The target is acetyl-CoA carboxylase from Lentilactobacillus.

Target sequence: MTDSKYEAKLIANKIGPLFKNLRGDRYQIQIVNDNQAKEYTFFFMRQPKNGSMLISPIYQIKEYNLENLEAVLDELNHYYQFTKLYRGFVGELWPSNGNPIQKNKTSEEL

Starting minibinder sequence: DRLLRLLLRAVLRLARRSGARATYSIGPDGRSATVHITEDGRPFTVHLGDGEQVFEADEPDWLPLPRYWRAVRRVVAAQ

Modelled complex:
Amino acid sequence: MTDSKYEAKLIANKIGPLFKNLRGDRYQIQIVNDNQAKEYTFFFMRQPKNGSMLISPIYQIKEYNLENLEAVLDELNHYYQFTKLYRGFVGELWPSNGNPIQKNKTSEEL
Amino acid sequence: DRLLRLLLRAVLRLARRSGARATYSIGPDGRSATVHITEDGRPFTVHLGDGEQVFEADEPDWLPLPRYWRAVRRVVAAQ
């Protein structure tokens, strides 16, 4: 198992207990580029029907480079295809295609 | 619970330094706490306890999640 496949499996295992898959629930993953800690932090976001968003920290990628992040996310998409919210990536580009990771500077204060 | 007390203190201290208002309550068994924070007029909640920390907000896109998570992680890592 490659390192990226292994990390994606660990992330998926942390999501499993939190993903209730209930009608009306909204689910997202927030990924934070933590420049101070040199890591990417994953948060699982669940909004119950008619409720507040619950945000759970689930994983930290320590191999701090965008090639690894992209590979882990590609593998994670085999388990789940949740909407991704990126913070702290303004000006960063995906290595595979050069597309911006984060379009707008709306949540730049980290 | 010593860890809970340290976590609560770290969260409350960060809120005060950020100009926020905070109140808290302790769970019945003394092993959990709920911190209600209003920062820049925006409310959110930090749930502390038994190996898990969860944040709660109506508008999560602006939530000061990285700052508060780092404060919590630093306490956990020191244990």

All structures and effects on binding described here are computed predictions, not laboratory measurements.

## Mutant 1

F55L+L63M+P66F comes out far behind the starting design, the initial reference, in the prediction. On binder strand 4, leucine retains the contacts of F55 with target I55. In helix 2, M63 trades a backbone hydrogen bond to target R87 for packing, while F66 spreads across target V32, D34, T41 and F43. Binder L65 loses target F43, so the new ring may crowd its neighbour, although no mutation is tested alone.

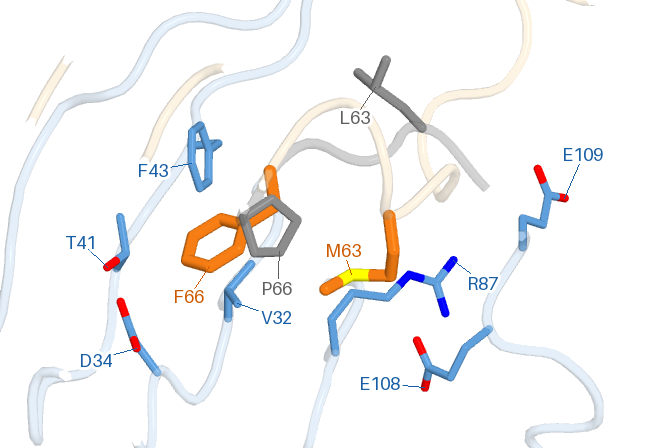
P66F and L63M near target V32, D34, T41, F43 and R87, with old side chains in gray, new ones in orange and target residues in blue. Throughout, dashed lines are the polar contacts of just the one model drawn; some don't hold up in repeat predictions, and the text doesn't count them.

## Mutant 2

V54A+F55L is predicted to bind much more weakly than the reference. Both mutations shrink side chains on strand 4. Binder L55 keeps the backbone hydrogen bond to target I55 but no longer packs against it, and binder L63 now meets that residue. Strand pairing thus survives, and the loss plausibly reflects thinner hydrophobic cover around it, or alanine's low preference for strands.

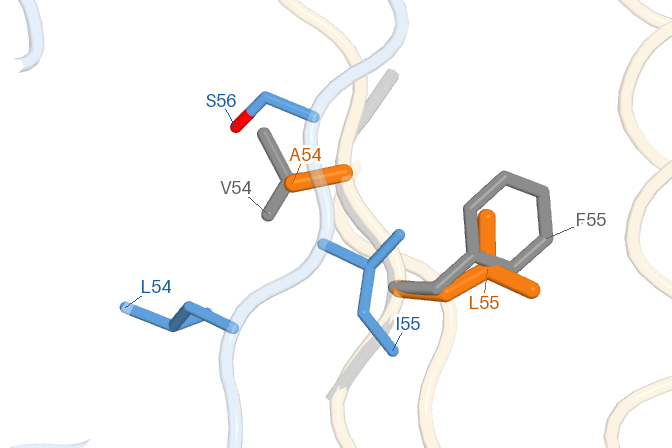
V54A and F55L beside target L54, I55 and S56.

## Mutant 3

With E56F+P60E+R73W, the prediction falls far behind the reference. The mutant cannot be placed reliably on the target, so its contacts are unknown. In the reference, binder E56 lies against target S52 and L54, loop residue P60 rests on target M45 and M53, and R73 in helix 2 forms a salt bridge with target E39. Putting a charge beside methionines and removing an ion pair could both be costly.

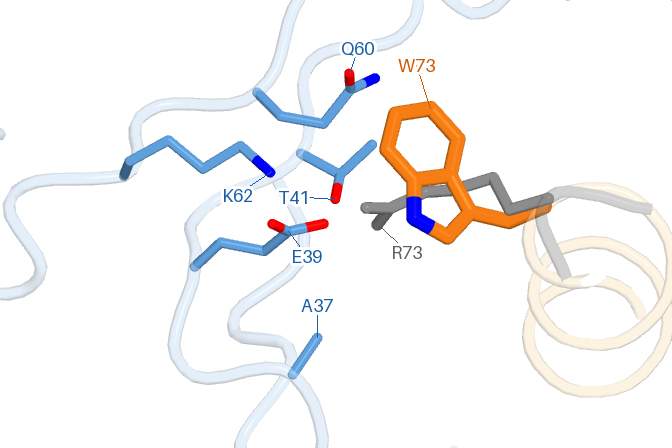
R73W, with the mutant laid onto the reference pose, near target E39, Q60 and K62.

## Mutant 4

V54T+E56A comes out behind in the prediction. On strand 4, threonine sits more closely against target S56 than valine does, but alanine only grazes target S52 and L54, where the longer glutamate rests. Binder R70 also loses its packing with target Q36. The new contact apparently does not offset these losses.

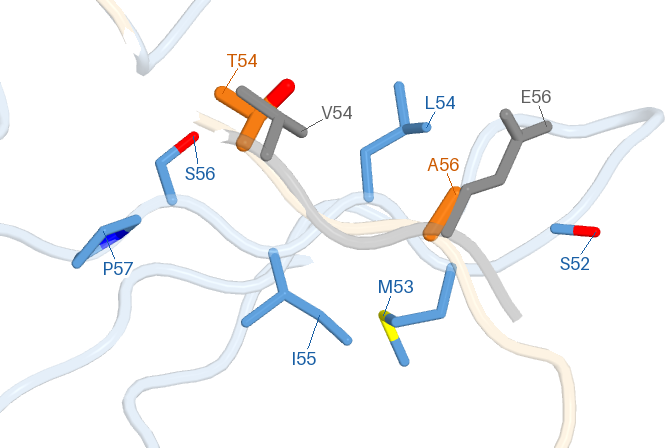
V54T and E56A along target residues S52 to P57.

## Mutant 5

R67L is predicted to bind more tightly and becomes the reference. The helix 2 arginine only brushes target L110, and leucine makes no persistent contact, so the benefit seems indirect. Binder P66 gains target D34 and binder W69 gains target T41 and Y59, while binder R70 loses packing with target Q36. A subtle reseating of the helix could account for this.

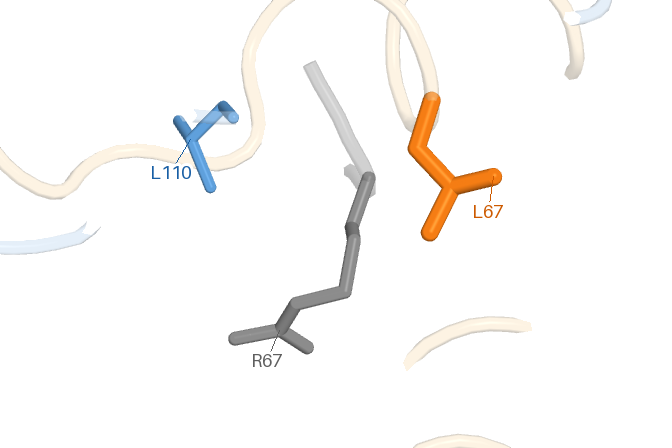
R67L near target L110.

## Mutant 6

E56V+D61Y is predicted to bind far more weakly than the R67L reference. No dependable binding geometry emerges. The mutations replace the strand 4 glutamate lying along target S52 and L54 and a loop aspartate that has a backbone hydrogen bond with target R87. Either could disturb the strand end and following loop, but the cause is unresolved.

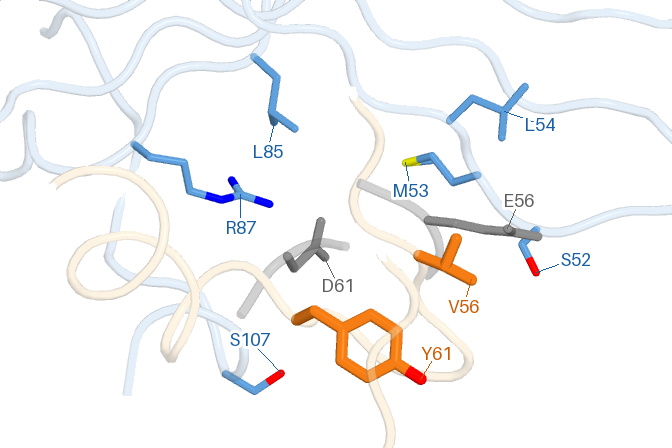
E56V and D61Y near target S52, M53, L54 and R87.

## Mutant 7

The prediction puts Q53Y+A57M+R73H far behind the reference. On strand 4, Y53 makes only glancing contact, while M57 keeps its backbone pairing with target M53 and adds packing against target I55, which binder F55 loses. Histidine at binder position 73, shorter and mostly uncharged, forfeits the salt bridge to target E39. Competition for target I55 and the missing ion pair are both plausible causes.

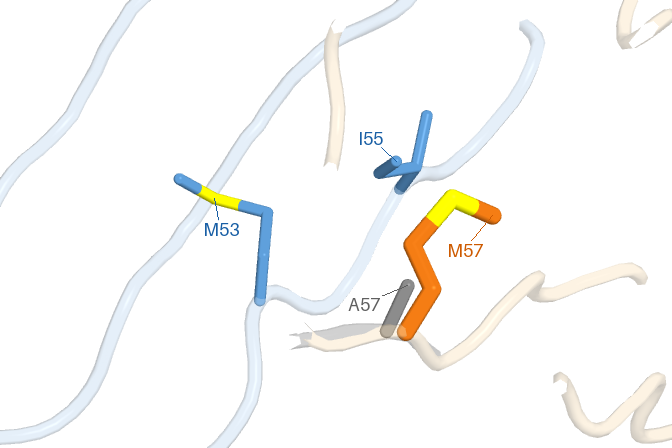
A57M beside target M53 and I55.

## Mutant 8

R42K+E56F+R70Y is predicted to bind much more weakly, and its position on the target is uncertain. In the reference, R42 on strand 3 has no regular partner, whereas R70 on helix 2 forms a salt bridge with target D34 and a hydrogen bond with target Q36. Tyrosine cannot supply that charge. E56F, shared with the similarly unplaced mutant 3, is also suspect.

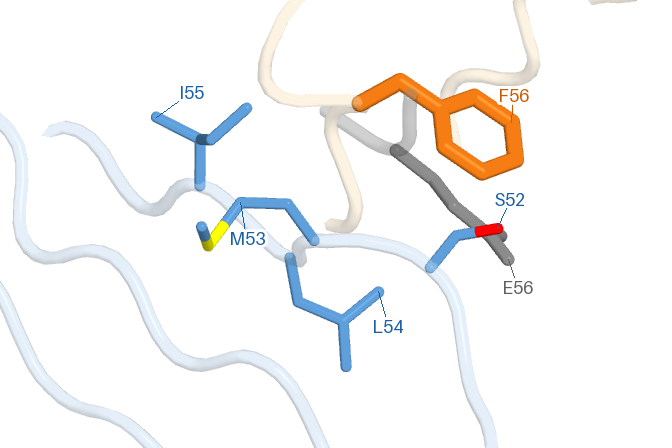
E56F, with the mutant laid onto the reference pose, beside target S52 to I55.

## Mutant 9

V54T+E56Q comes out far behind in the prediction. Binder Q56 retains glutamate's contacts with target S52 and L54, and binder T54 settles against target S56. Farther away, binder P66 loses target D34 and binder W69 loses target Y59, both contacts gained with R67L. The local contacts do not explain so large a drop.

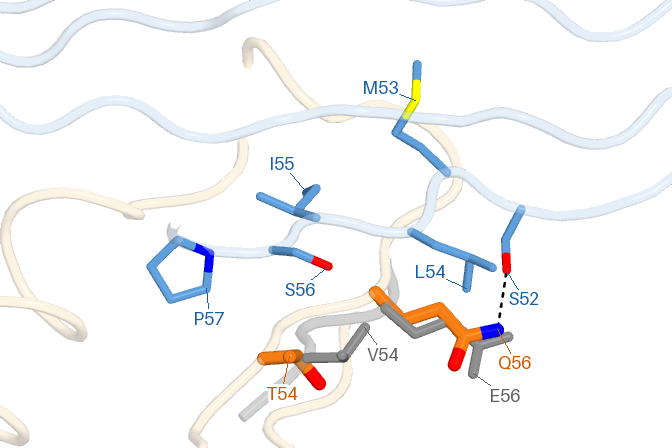
V54T and E56Q along target residues S52 to P57.

## Mutant 10

V54L+P66A comes out ahead in the prediction and is carried forward with R67L. On strand 4, the longer leucine rests against target I55 and S56, which valine only skims. In helix 2, A66 keeps target V32 and exchanges target D34 for F43, a more suitable partner for a methyl group. Binder F55 also gains target F43 as binder W69 loses it, and binder R42 forms a hydrogen bond to target S107. Improved nonpolar fit may explain the gain, but neither mutation can be credited separately.

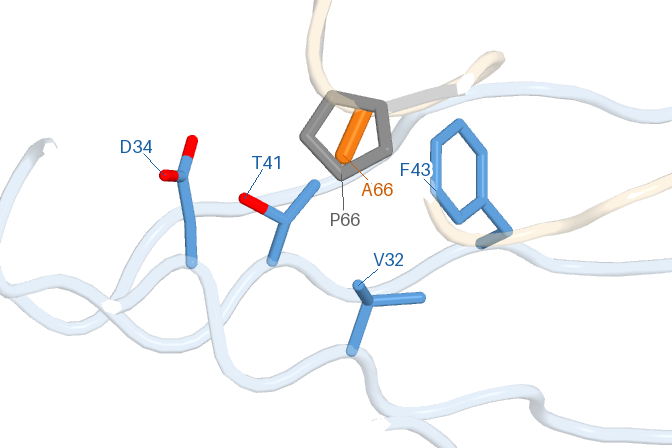
P66A among target V32, D34, T41 and F43.

## Mutant 11

Q53I+L63Q+L67R is predicted to bind more tightly and becomes the reference. On strand 4, I53 brings a nonpolar surface against target P57. In helix 2, Q63 leaves target R87 for V32, and its amide forms a hydrogen bond to the backbone of target N33, which a leucine side chain cannot do. Binder W69 gains target T41, I58 and Y59. The restored R67 merely brushes target Q36. Leucine at binder position 67 is therefore dispensable for this gain, although the effect of the reversion itself is unknown.

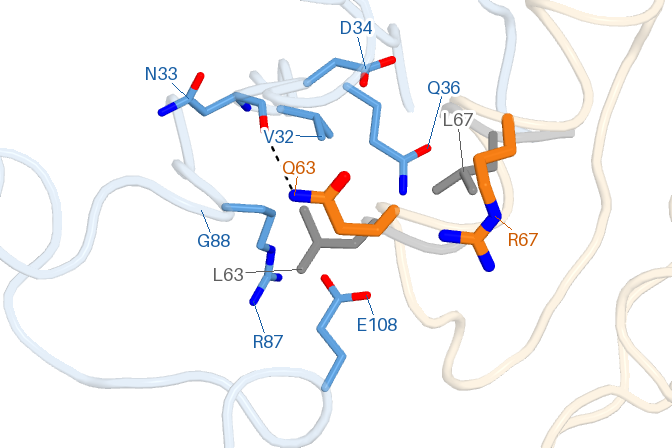
L63Q and L67R near target V32, N33, Q36, R87 and E108.

## Mutant 12

S25T+G27S+H47Y is about level with the reference in the prediction and is not retained. These binder positions, in strand 1, a loop and strand 3, make no lasting contact with the target before or after mutation, which probably explains their tolerance.

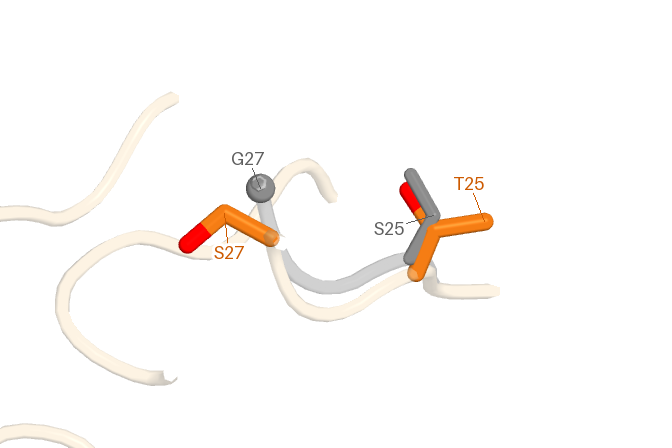
S25T and G27S, with no target residue close enough to draw.

## Mutant 13

L54F leaves predicted binding essentially unchanged, and the reference keeps leucine. The ring on strand 4 makes only light contact with target I55, S56 and P57, in place of leucine's closer fit against I55 and S56. This position seems to accept a larger hydrophobic residue without profiting from it.

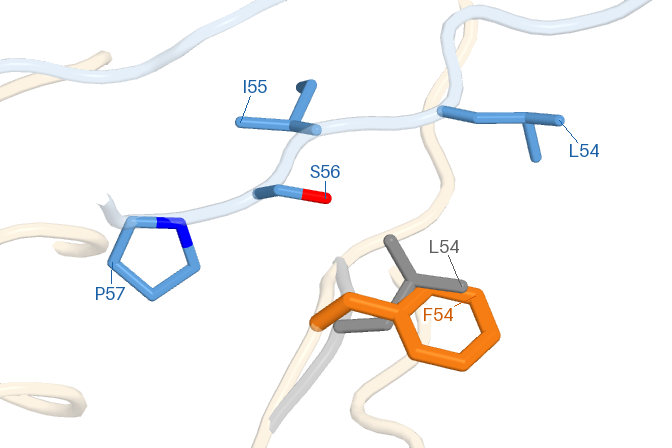
Binder mutation L54F beside target L54, I55, S56 and P57.

## Mutant 14

For L54F+F55S+A66G, predicted binding is far weaker. Binder S55 preserves the backbone hydrogen bond to target I55 but loses the ring's packing with target F43, I55 and P57. Binder G66 gives up alanine's fit against target T41 and F43, and may also loosen helix 2. Since L54F alone is neutral, the loss of nonpolar side chains at binder position 55, 66 or both is the likelier cause.

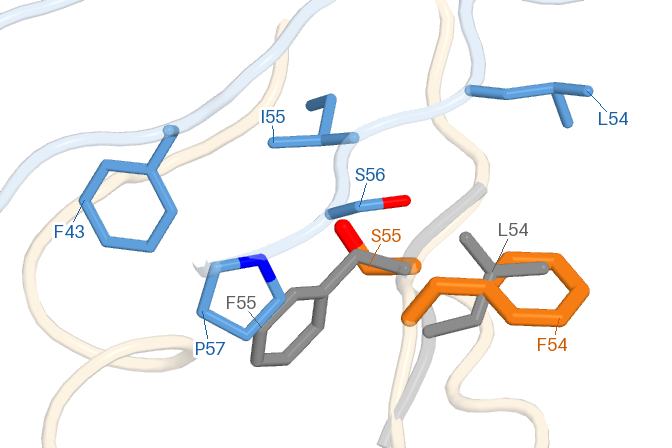
L54F and F55S near target F43, I55, S56 and P57.

## Mutant 15

S25T+H36R comes out neither ahead nor behind in the prediction, so the reference stands. Old and new side chains at these sites on binder strands 1 and 2 lack a consistent target partner, and the added positive charge apparently finds nothing to pair with across the interface.

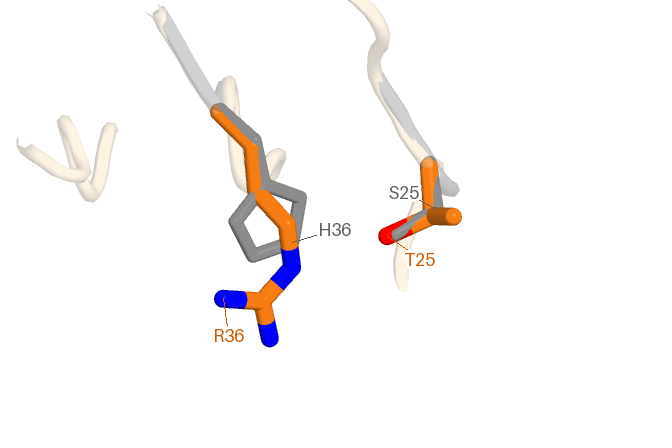
S25T and H36R, with no target residue near enough to show.

## Mutant 16

W62H+A66Y+R73N falls far behind the reference in the prediction. All three mutations lie in helix 2. Binder W62 covers target Q30, F43, M45, I55 and R87, whereas histidine hardly reaches target R87 and E108. Binder N73 loses the salt bridge to target E39. Binder Y66 adds packing and hydrogen bonds to target D34 and T41, but binder F55 loses target F43. The new polar contacts seem not to compensate for the lost aromatic cover and charge pairing.

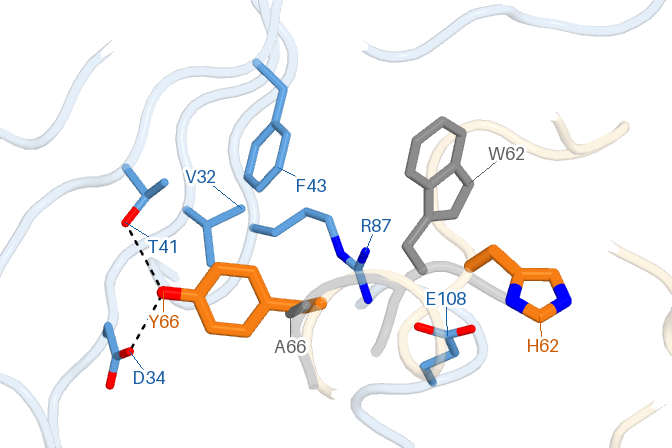
W62H and A66Y, with the reference binder laid onto the mutant pose, near target D34, T41, F43, R87 and E108.

## Mutant 17

D29S+H47Y is predicted to bind about as tightly as the reference and is not adopted. Neither the binder loop position nor the strand 3 position engages the target in either form, consistent with little effect from removing a charge or enlarging a ring there.

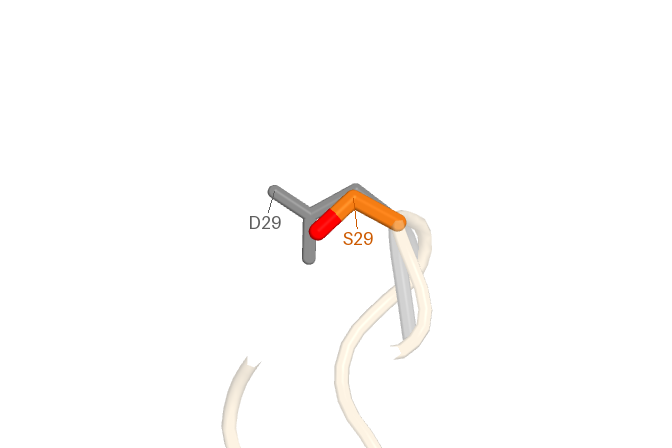
D29S, with no target residue within drawing range.

## Mutant 18

I53L+R70L+R73P is predicted to bind much more weakly. Binder L53 fits less closely against target P57, and helix 2 loses its salt bridges to target D34 and E39. Leucine at binder position 70 offers these acidic residues no charge, while P73 loses touch with the target and may distort the helix. The missing ion pairs are a likely, though not isolated, cause.

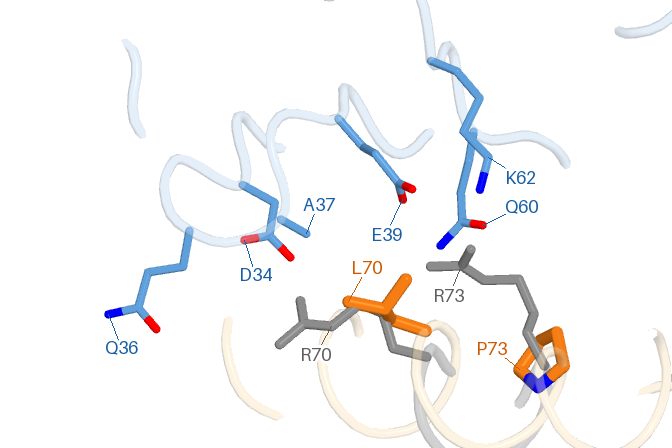
R70L and R73P near target D34, A37, E39 and Q60.

## Mutant 19

R16E+D29S makes no appreciable difference in the prediction, and the reference is kept. The charge reversal in binder helix 1 and the charge removal in a loop both occur at sites without sustained target contact, presumably leaving the interface undisturbed.

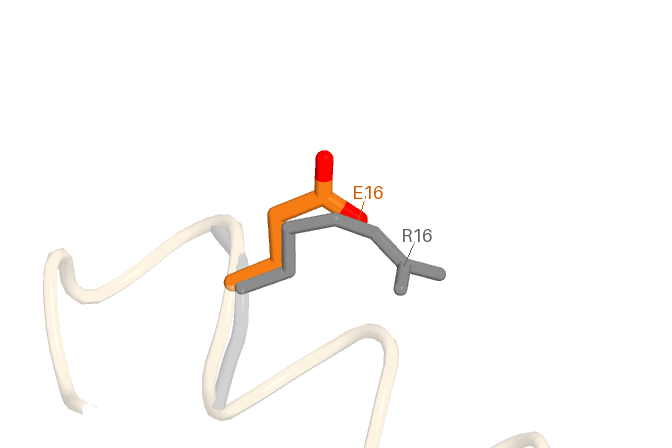
R16E, with no target residue close enough to appear.

## Final design

The best design overall is mutant 11, which differs from the start by Q53I+V54L+L63Q+P66A, R67L having been reversed. It comes out far ahead of the starting design in the prediction, and its interface is modelled with confidence.

Final sequence: DRLLRLLLRAVLRLARRSGARATYSIGPDGRSATVHITEDGRPFTVHLGDGEILFEADEPDWQPLARYWRAVRRVVAAQ

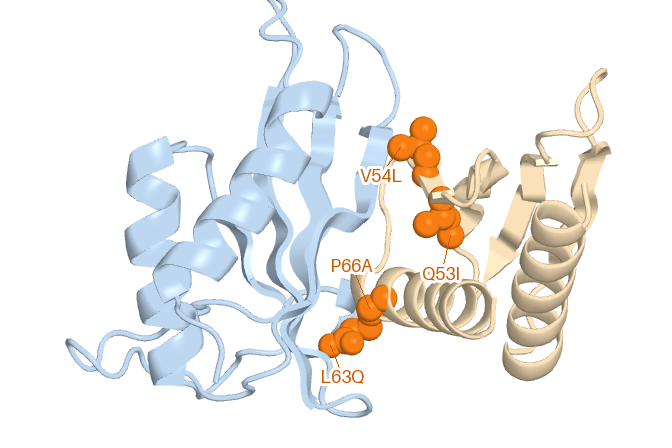
The whole final complex, with the target in pale blue, the binder in pale orange and the side chains that differ from the start as orange spheres.

## What the predictions favor

The predictions favor a binder that pairs a strand with the target and lays a helix over the adjoining sheet. Most mutations occur in combination, so preferences at individual positions are inferences.

On strand 4, binder F55 and A57 form backbone hydrogen bonds with target I55 and M53. Pairing alone appears insufficient without hydrophobic side chains around it: isoleucine at 53 against target P57, leucine or phenylalanine at 54, and phenylalanine at 55 over target F43, I55 and P57. Binder E56 is best retained, since every mutant that replaces it falls behind, even with glutamine. In the following loop, binder P60 covers target M53 and I55.

On helix 2, the favored arrangement has W62 over the hydrophobic patch of target F43, M45 and I55, with binder L65 alongside and binder W69 against target T41 and P57 to Y59. Binder position 63 suits an amide that can reach the backbone of target N33, and position 66 suits a small nonpolar alanine. Binder R70 and R73 supply positive charges for target D34 and E39.

The changes to avoid in the binder are shrinking F55 or W62, placing alanine or threonine at 54, placing glycine or an aromatic ring at 66, and removing either salt-bridging arginine. The substitutions tried at binder positions 16, 25, 27, 29, 36 and 47, outside the interface, are tolerated but bring no predicted gain.